The target was a SnoaL-like domain-containing protein from Sphingomonadaceae, possibly just one domain of it.

Target sequence: MDLEKRALAADLLHEFCWRADSGAGTGIAELFTDDATVATPHFRLAGREQIDAWFSERAKPGERTVRHLLSNLRFDEREDGTMEVTAYSMVTILLPTGEAARVAVGTSTDELVFEGGRALFARRQLDIAFEGRLPVDGGAA

Starting nanobody, numbered sequentially like the target: EVQLVESGGGLVQTGDSLRLSCAASGSTVNYLPMAWFRQAPGKQRELVARVGASGSTNYADFAKVRFTISRDTAKQTVYLQMSSLRPEDTAVYYCAVDDGWILYWGQGTQVTVSS

Backbone model:
């Protein structure tokens, strides 16, 4: 397996999470190819325009705390030079009224292409294993 | 514990207008983006329009001219005003609240546009 491609792939997945968490979704669509897809069990986004429309403006500043945590990354480079990346994910979301964070635990399966020294999402598949709540203390502690 | 109830669907003719409503409940809903999706027979759900937490709007290409999404935060309600309806707009329309990877969906409301 090409170690440089593995590093680019991990950076891409982490950059998606950073933009979703810290940037309110701004610029997420730039991480995708023009014809990329995002799919969940419930819906599909086809093309960069639909992806941008979905991920833009996810929160006003200060209205929520979101953390995407990724673990157990598996990298499978294909014969055509593309790469499949599978990860476990945990997304936690705490809103200003929040007595408990919302938690979703799932698996992402991503198909990546490599262009001009960058990795891009060609396809993202999200499957949710379970969801729940995580009790939190208010910020005073 | 977000609950969503869509209403306003029905059978209409080509060229008619309809207004869909989605009443949301839950203490956190006003902090979250809301969207309309639609699902035609034999197709996957596709995004129609989204209103972000700050009130910005985004539309699919087919909806940009003919549909308007709006939000009344005091009533916790999102609307989809549809005009110049065409047979290809026939679908079940779903309201959704975007809570990260966790989505809340309504039961959907049928819109049928006859020739």
């Amino acid at each position: 397996m090409d170690l440089e491609k593995r590093a680019l792939a991990a950076d891409l997945l982490h950059e998606f999470c950073w933009r979703a968490d810290s940037g309110a979704g701004t610029g997420i669509a730039e991480l995708f190819t023009d014809d990329a897809t995002v799919a969940t069990p419930h819906f599909r986004l086809a093309g960069r325009e639909q992806i941008d429309a979905w991920f833009s403006e996810r929160a006003k500043p200060g209205e929520r705390t979101v953390r995407h945590l990724l673990s157990n990354l598996r990298f499978d480079e294909r014969e055509d030079g593309t790469m499949e990346v599978t990860a476990y994910s945990m997304v936690t979301i705490l809103l200003p009224t929040g007595e408990a964070a919302r938690v979703a635990v799932g698996t992402s399966t991503d198909e990546l292409v490599f262009e001009g020294g960058r990795a891009l999402f060609a396809r993202r598949q999200l499957d949710i294993a379970f969801e729940g709540r995580l009790p939190v203390d208010g910020g005073a502690a | 514990e977000v609950q969503l109830v869509e209403s306003g669907g029905g059978l209409v003719q080509t060229g008619d207008s309809l207004r869909l409503s989605c009443a949301a409940s839950g203490s956190t809903v006003n902090y979250l983006p809301m969207a309309w999706f639609r699902q035609a027979p034999g197709k996957q759900r596709e995004l129609v329009a989204r209103v972000g937490a700050s009130g910005s709007t985004n539309y699919a290409d087919f909806a940009k001219v003919r549909f308007t999404i709006s939000r009344d935060t005091a009533k916790q309600t999102v609307y989809l005003q549809m005009s110049s309806l065409r047979p290809e707009d026939t679908a079940v329309y779903y309201c959704a609240v975007d809570d990260g990877w966790i989505l809340y969906w309504g039961q959907g409301t049928q819109v049928t546009v006859s020739s």

All structures and outcomes here were computed rather than measured.

The first variant, Ile102→Asp in the binder's CDR3, was flagged for a possible large loss of affinity. The isoleucine had packed against the target's Arg102, Ala104 and Glu131, whereas with aspartate the binder could not be placed reliably. In this setting, trading nonpolar bulk for a charge near Glu131 may have unsettled the loop. The starting design remained the incumbent.

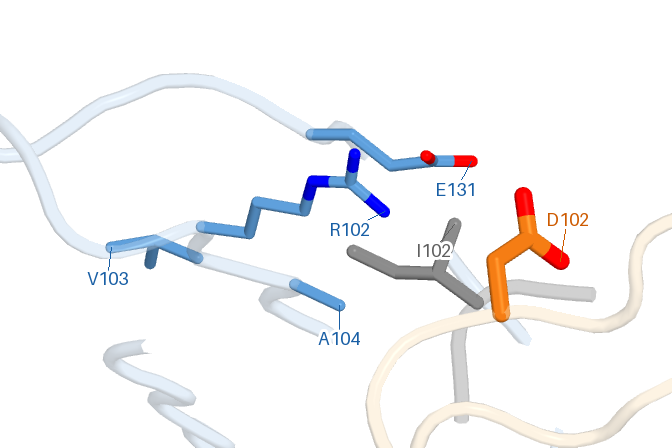
Ile102→Asp beside target Arg102, Ala104 and Glu131, with the old side chain gray, the new one orange and target residues blue. Here and below, any dashes link polar atoms that lie close in one sampled model; the discussion ignores those that don't recur across predictions.

The predicted effect of Ala53→Val in CDR2 on binding was neutral. Valine kept the backbone hydrogen bond to target Glu57 and the contact with target Ala59, and also reached target Arg58, while some framework packing disappeared. A bond between backbones needs no particular side chain, which may explain the tolerance. The substitution was not kept.

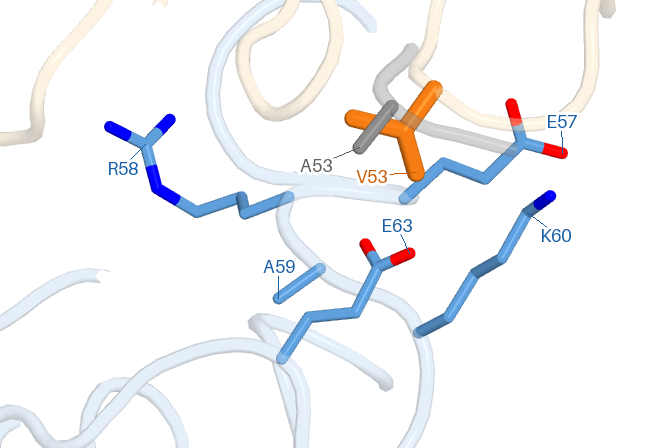
Ala53→Val with target Glu57, Arg58 and Ala59.

Upon Ile102→Gly, the complex was predicted to form less readily. Glycine had no side chain to lay against target Arg102, Ala104 and Glu131, and no dependable binding pose emerged. Since no charge had been added, lost packing or greater loop flexibility seemed the likelier cause. The incumbent stood.

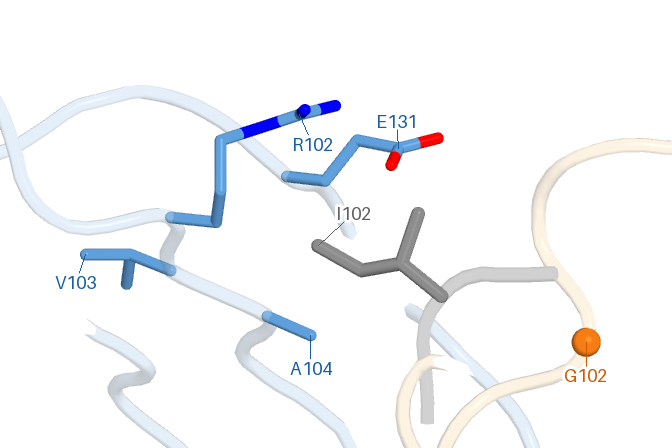
Ile102→Gly, laid onto the earlier pose, near target Arg102, Ala104 and Glu131.

Pairing Pro33→Val in CDR1 with Ile102→Asp raised a flag for a possible affinity loss. The proline had rested against target Arg58, and the isoleucine against target Arg102, Ala104 and Glu131. The predicted setback was smaller than with aspartate alone, but the pose was again too uncertain to show why. Neither change was retained.

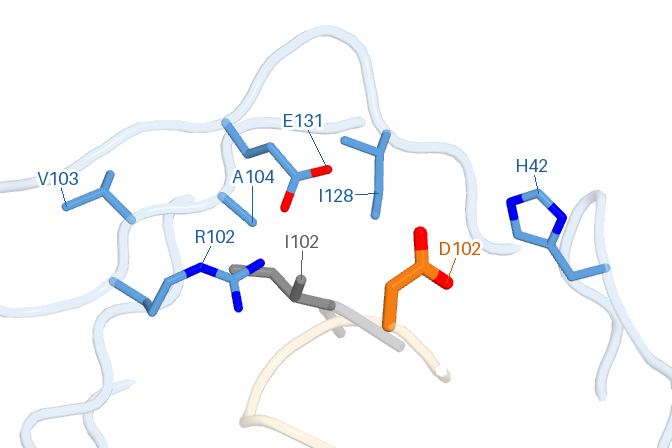
Ile102→Asp with target Arg102, Ala104, Ile128 and Glu131.

The computed effect of Arg50→Tyr in CDR2 was detrimental. Arginine had hydrogen-bonded to the backbone of target Ala53, Trp54 and Ser56. Tyrosine packed against target Ala53, Trp54 and Glu57 but kept only the bond to Trp54, and several framework contacts vanished. Arginine's multiple donors apparently suited this run of backbone oxygens better than a single hydroxyl, despite the like charge of target Arg58 nearby. Arg50 stayed.

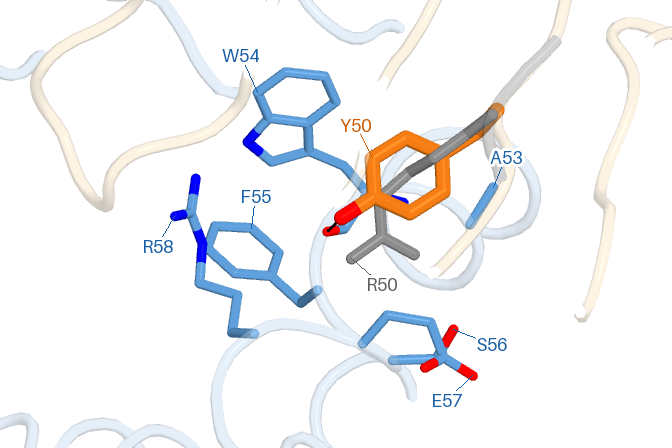
Arg50→Tyr with target Ala53, Trp54, Ser56 and Glu57.

With Tyr31→Leu in CDR1 and Gly52→Arg in CDR2, the modelled complex formed about as readily as before. Tyrosine had touched target Glu63, Pro96 and Thr97, while leucine reached only Glu63. Where glycine had grazed target Glu57, arginine packed against it and hydrogen-bonded to the backbone of target Ala53 and Ser56. Gains and losses may have cancelled, and the incumbent was unchanged.

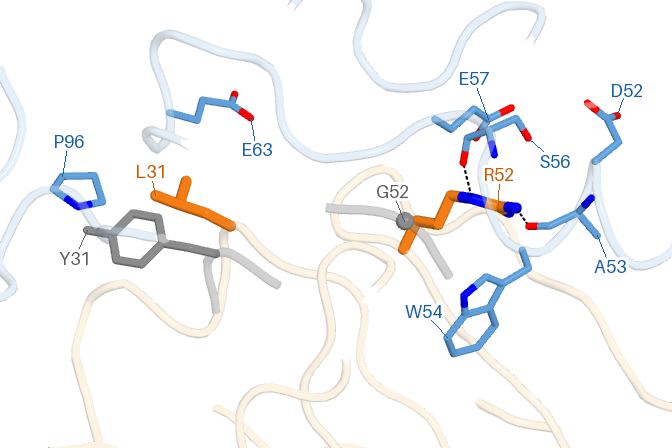
Gly52→Arg and Tyr31→Leu with target Ala53, Ser56, Glu57, Glu63 and Pro96.

Tyr31→Lys together with Ile102→Gly was flagged as possibly making no difference to affinity. Lysine touched only target Glu63, glycine made no lasting contact, and binder Asp99 lost its salt bridge to target Arg102. Meanwhile, binder Ala53 and Ser54 gained backbone hydrogen bonds to target Glu57. Because Gly102 alone had scored worse, the change at position 31 seemed to compensate, perhaps by letting CDR2 settle differently. The pair was not adopted.

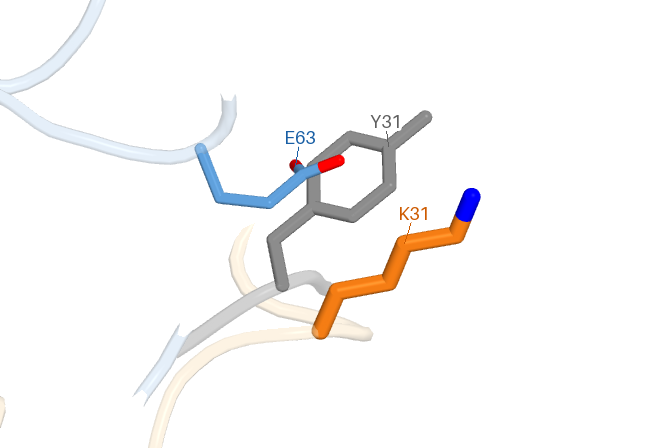
Tyr31→Lys near target Glu63, with the old binder laid onto the new pose.

The combined effect of Tyr31→Thr and, in CDR3, Gly100→Tyr was predicted to be neutral. Threonine gave up the old ring's contacts and merely brushed target Ala59. The new tyrosine reached far beyond the glycine, packing against target Arg58, Val66, His68 and Ile93 and hydrogen-bonding to the backbone of target Ala20. There was evidently room for a ring, but the pair brought no net benefit and was set aside.

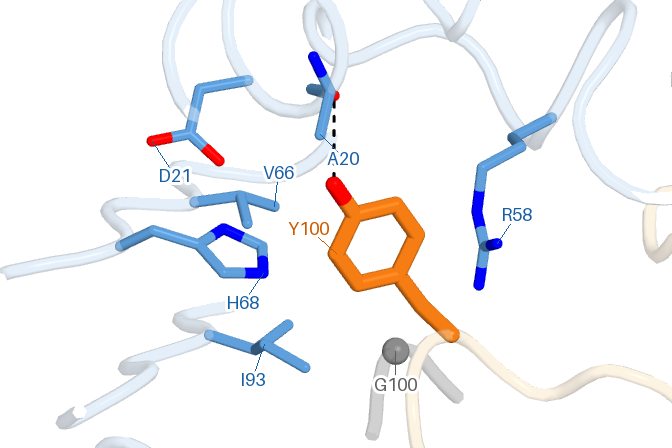
Gly100→Tyr with target Ala20, Arg58, Val66, His68 and Ile93.

Upon Leu103→Tyr in CDR3, the complex was expected to form less readily. Leucine had sat against target Phe43 and Trp54, and tyrosine touched both plus target His42. However, the binder shifted, losing the contacts of its Phe37 with target Trp54, Pro33 with target Arg58, and Gln44 with target Arg44. The larger ring probably fitted this aromatic patch only by displacing its neighbors, so leucine was kept.

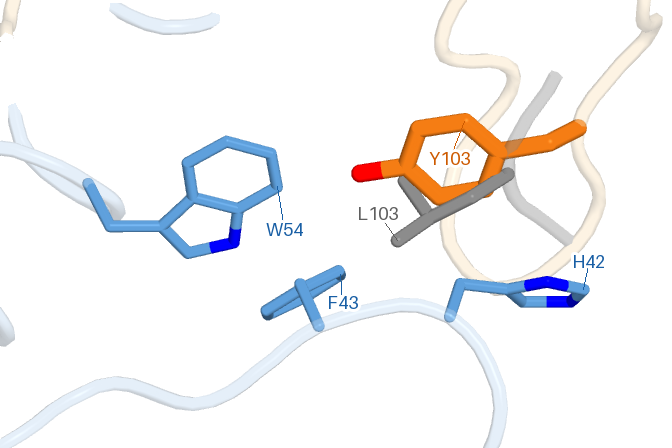
Leu103→Tyr with target His42, Phe43 and Trp54.

Tyr31→Gly in CDR1 with Trp101→Val in CDR3 drew a flag for a possible affinity gain. Glycine had no persistent contact with the target. Tryptophan had lain against target Val91, Leu126 and Ile128, whereas valine packed against target Ile93, Arg102 and Ala104. Binder Ile102 now reached target Ile128, and binder Ser54 and Ser56 gained backbone hydrogen bonds to target Glu57. Shedding two large rings may have let the loops seat better, though neither substitution was tested alone. This variant became the incumbent.

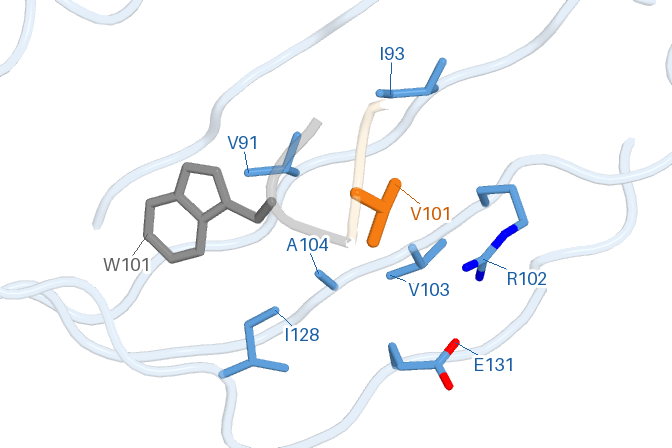
Trp101→Val with target Val91, Ile93, Arg102, Ala104 and Ile128.

The modelled effect of Ile102→Val on this new incumbent was neutral. Both branched side chains packed against target Ile128 and Glu131, suggesting that isoleucine's extra carbon contributed little. The substitution was not carried forward.

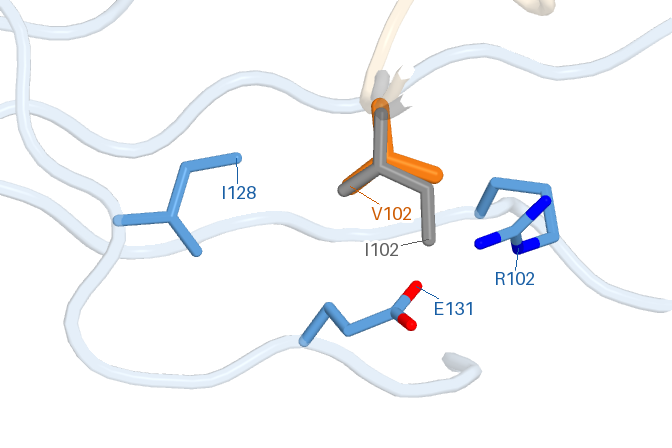
Ile102→Val with target Arg102, Ile128 and Glu131.

Upon Asn58→Arg in CDR2 and Ile102→Asp, the complex was predicted to form more readily. Arginine preserved asparagine's packing against target Ala53 and added a salt bridge to target Asp52. Aspartate exchanged the packing against target Ile128 and Glu131 for a salt bridge to target Arg102, which binder Asp99 ceased to engage.

Both new charges thus found opposite partners, although their separate contributions were unknown. Aspartate at this position had fared badly in the starting design, so its value apparently depended on context, perhaps the smaller Val101 beside it or the accompanying arginine. Both substitutions joined the incumbent.

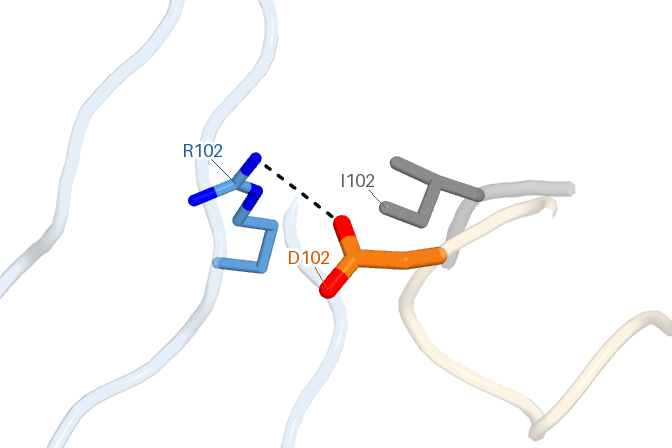
Ile102→Asp beside target Arg102, with the old binder laid onto the new pose.

Ala53→Gly in CDR2 with Asp99→Asn in CDR3 was flagged for a possible large affinity loss. Alanine had packed against target Ala59 and shared a backbone hydrogen bond with target Glu57. Glycine bonded to the backbone of target Arg58 instead, and binder Ser54 also lost its bond to Glu57. Asparagine only skimmed target Ile93 and Arg102, replacing an aspartate with no stable contact. A loosened CDR2 or the removal of a negative charge near target Arg102 could have been responsible. Both changes were discarded.

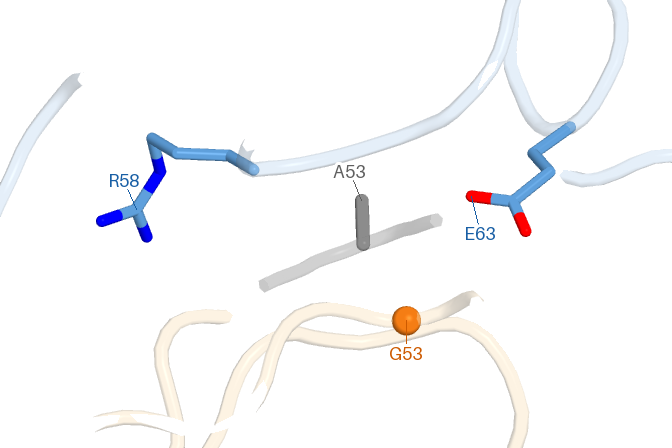
Ala53→Gly near target Arg58 and Glu63, with the old binder laid onto the new pose.

The predicted effect of Met34→Phe in CDR1 was favorable. Neither side chain made steady contact with the target. Binder Pro33 even lost its packing against target Arg58, and binder Arg50 its bond to the backbone of target Trp54, so the contacts did not explain the gain. This position usually faces a nanobody's core, where phenylalanine may have altered the support for the loops. The variant became the incumbent.

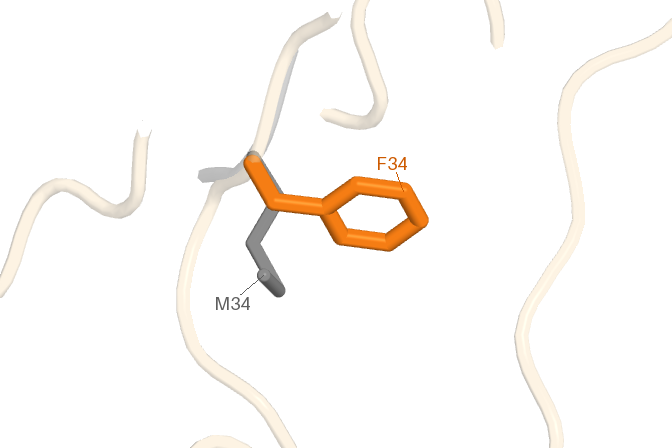
Met34→Phe, with no target residue close enough to be drawn.

After Thr28→Asn in CDR1, the computed complex formed about as readily. Threonine had touched target Leu95 in the starting design but no longer did in the incumbent, and asparagine likewise made no lasting contact. This exchange of small polar residues was not kept.

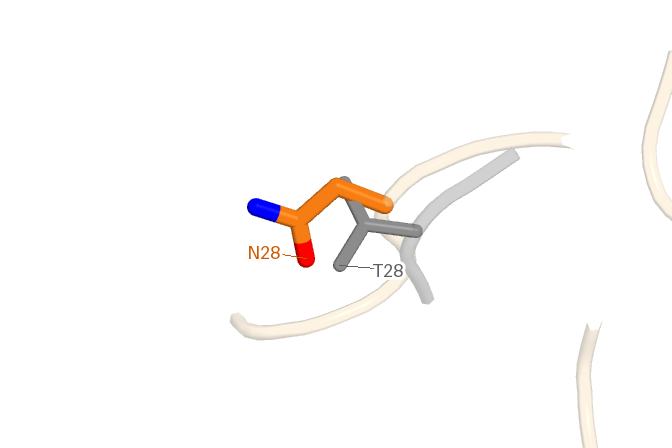
Thr28→Asn, with no target residue near enough to be shown.

Ser54→Asp in CDR2 was flagged for a possible affinity loss. Serine had made a backbone hydrogen bond to target Glu57. Aspartate packed against target Lys60 but set its negative charge close to Glu57, and both that bond and the neighboring one from binder Ala53 disappeared. Repulsion plausibly disturbed the loop by more than a restored salt bridge between binder Asp99 and target Arg102 could offset. Serine stayed.

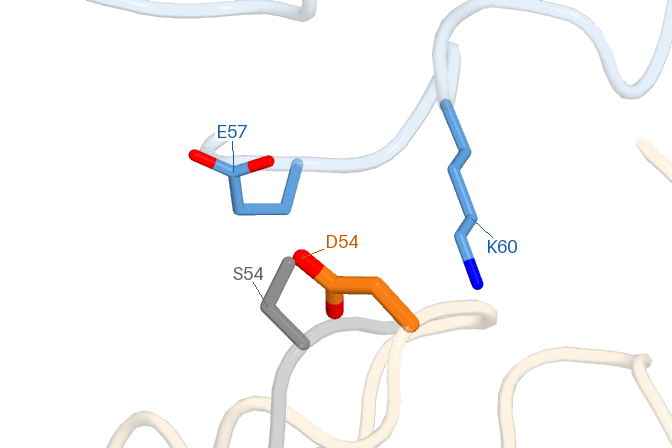
Ser54→Asp with target Glu57 and Lys60.

The best design overall therefore carried Tyr31→Gly, Met34→Phe, Asn58→Arg, Trp101→Val and Ile102→Asp. It was predicted to bind far better than the starting nanobody, although confidence in its modelled interface was only moderate.

Final sequence: EVQLVESGGGLVQTGDSLRLSCAASGSTVNGLPFAWFRQAPGKQRELVARVGASGSTRYADFAKVRFTISRDTAKQTVYLQMSSLRPEDTAVYYCAVDDGVDLYWGQGTQVTVSS

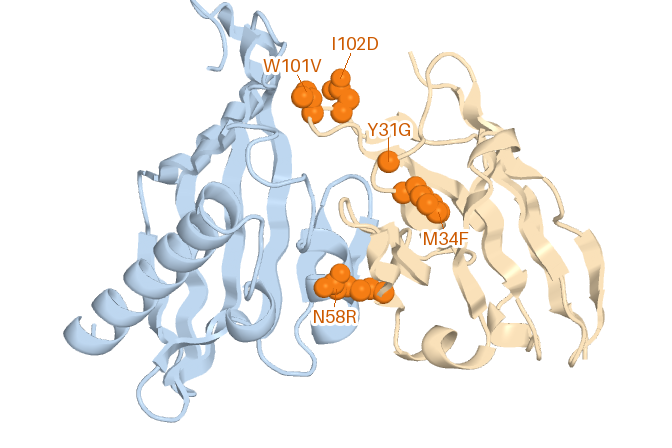
The whole final complex, with the target pale blue, the binder pale orange and side chains that differ from the start as orange spheres.

Taken together, the predictions favored nonpolar cover for target Phe43 and Trp54, supplied by binder Phe37 and Leu103, with Trp105 also against Phe43 and Leu47 against the adjacent strand and helix. Along target Ala53 to Glu57 they favored hydrogen bonding, with arginine at binder position 50, alanine or valine at 53, and uncharged serine at 54.

Complementary charges surrounded this core. Binder Arg58 paired with target Asp52 and Glu57, binder Lys64 with target Glu49, binder Asp98 with target Arg58, and binder Asp102 with target Arg102, the last favored only alongside other substitutions. Small residues at binder positions 31 and 101 were favored as a pair, as was phenylalanine at 34, away from the interface.

The changes to avoid, by these predictions, were tyrosine at binder position 50 or 103, an acid at 54 beside target Glu57, Gly53 combined with Asn99, and aspartate or glycine at 102 in an otherwise unchanged starting design. Extra contacts alone were a poor guide, and the favored designs preserved the aromatic packing and CDR2's backbone hydrogen bonds to target Glu57.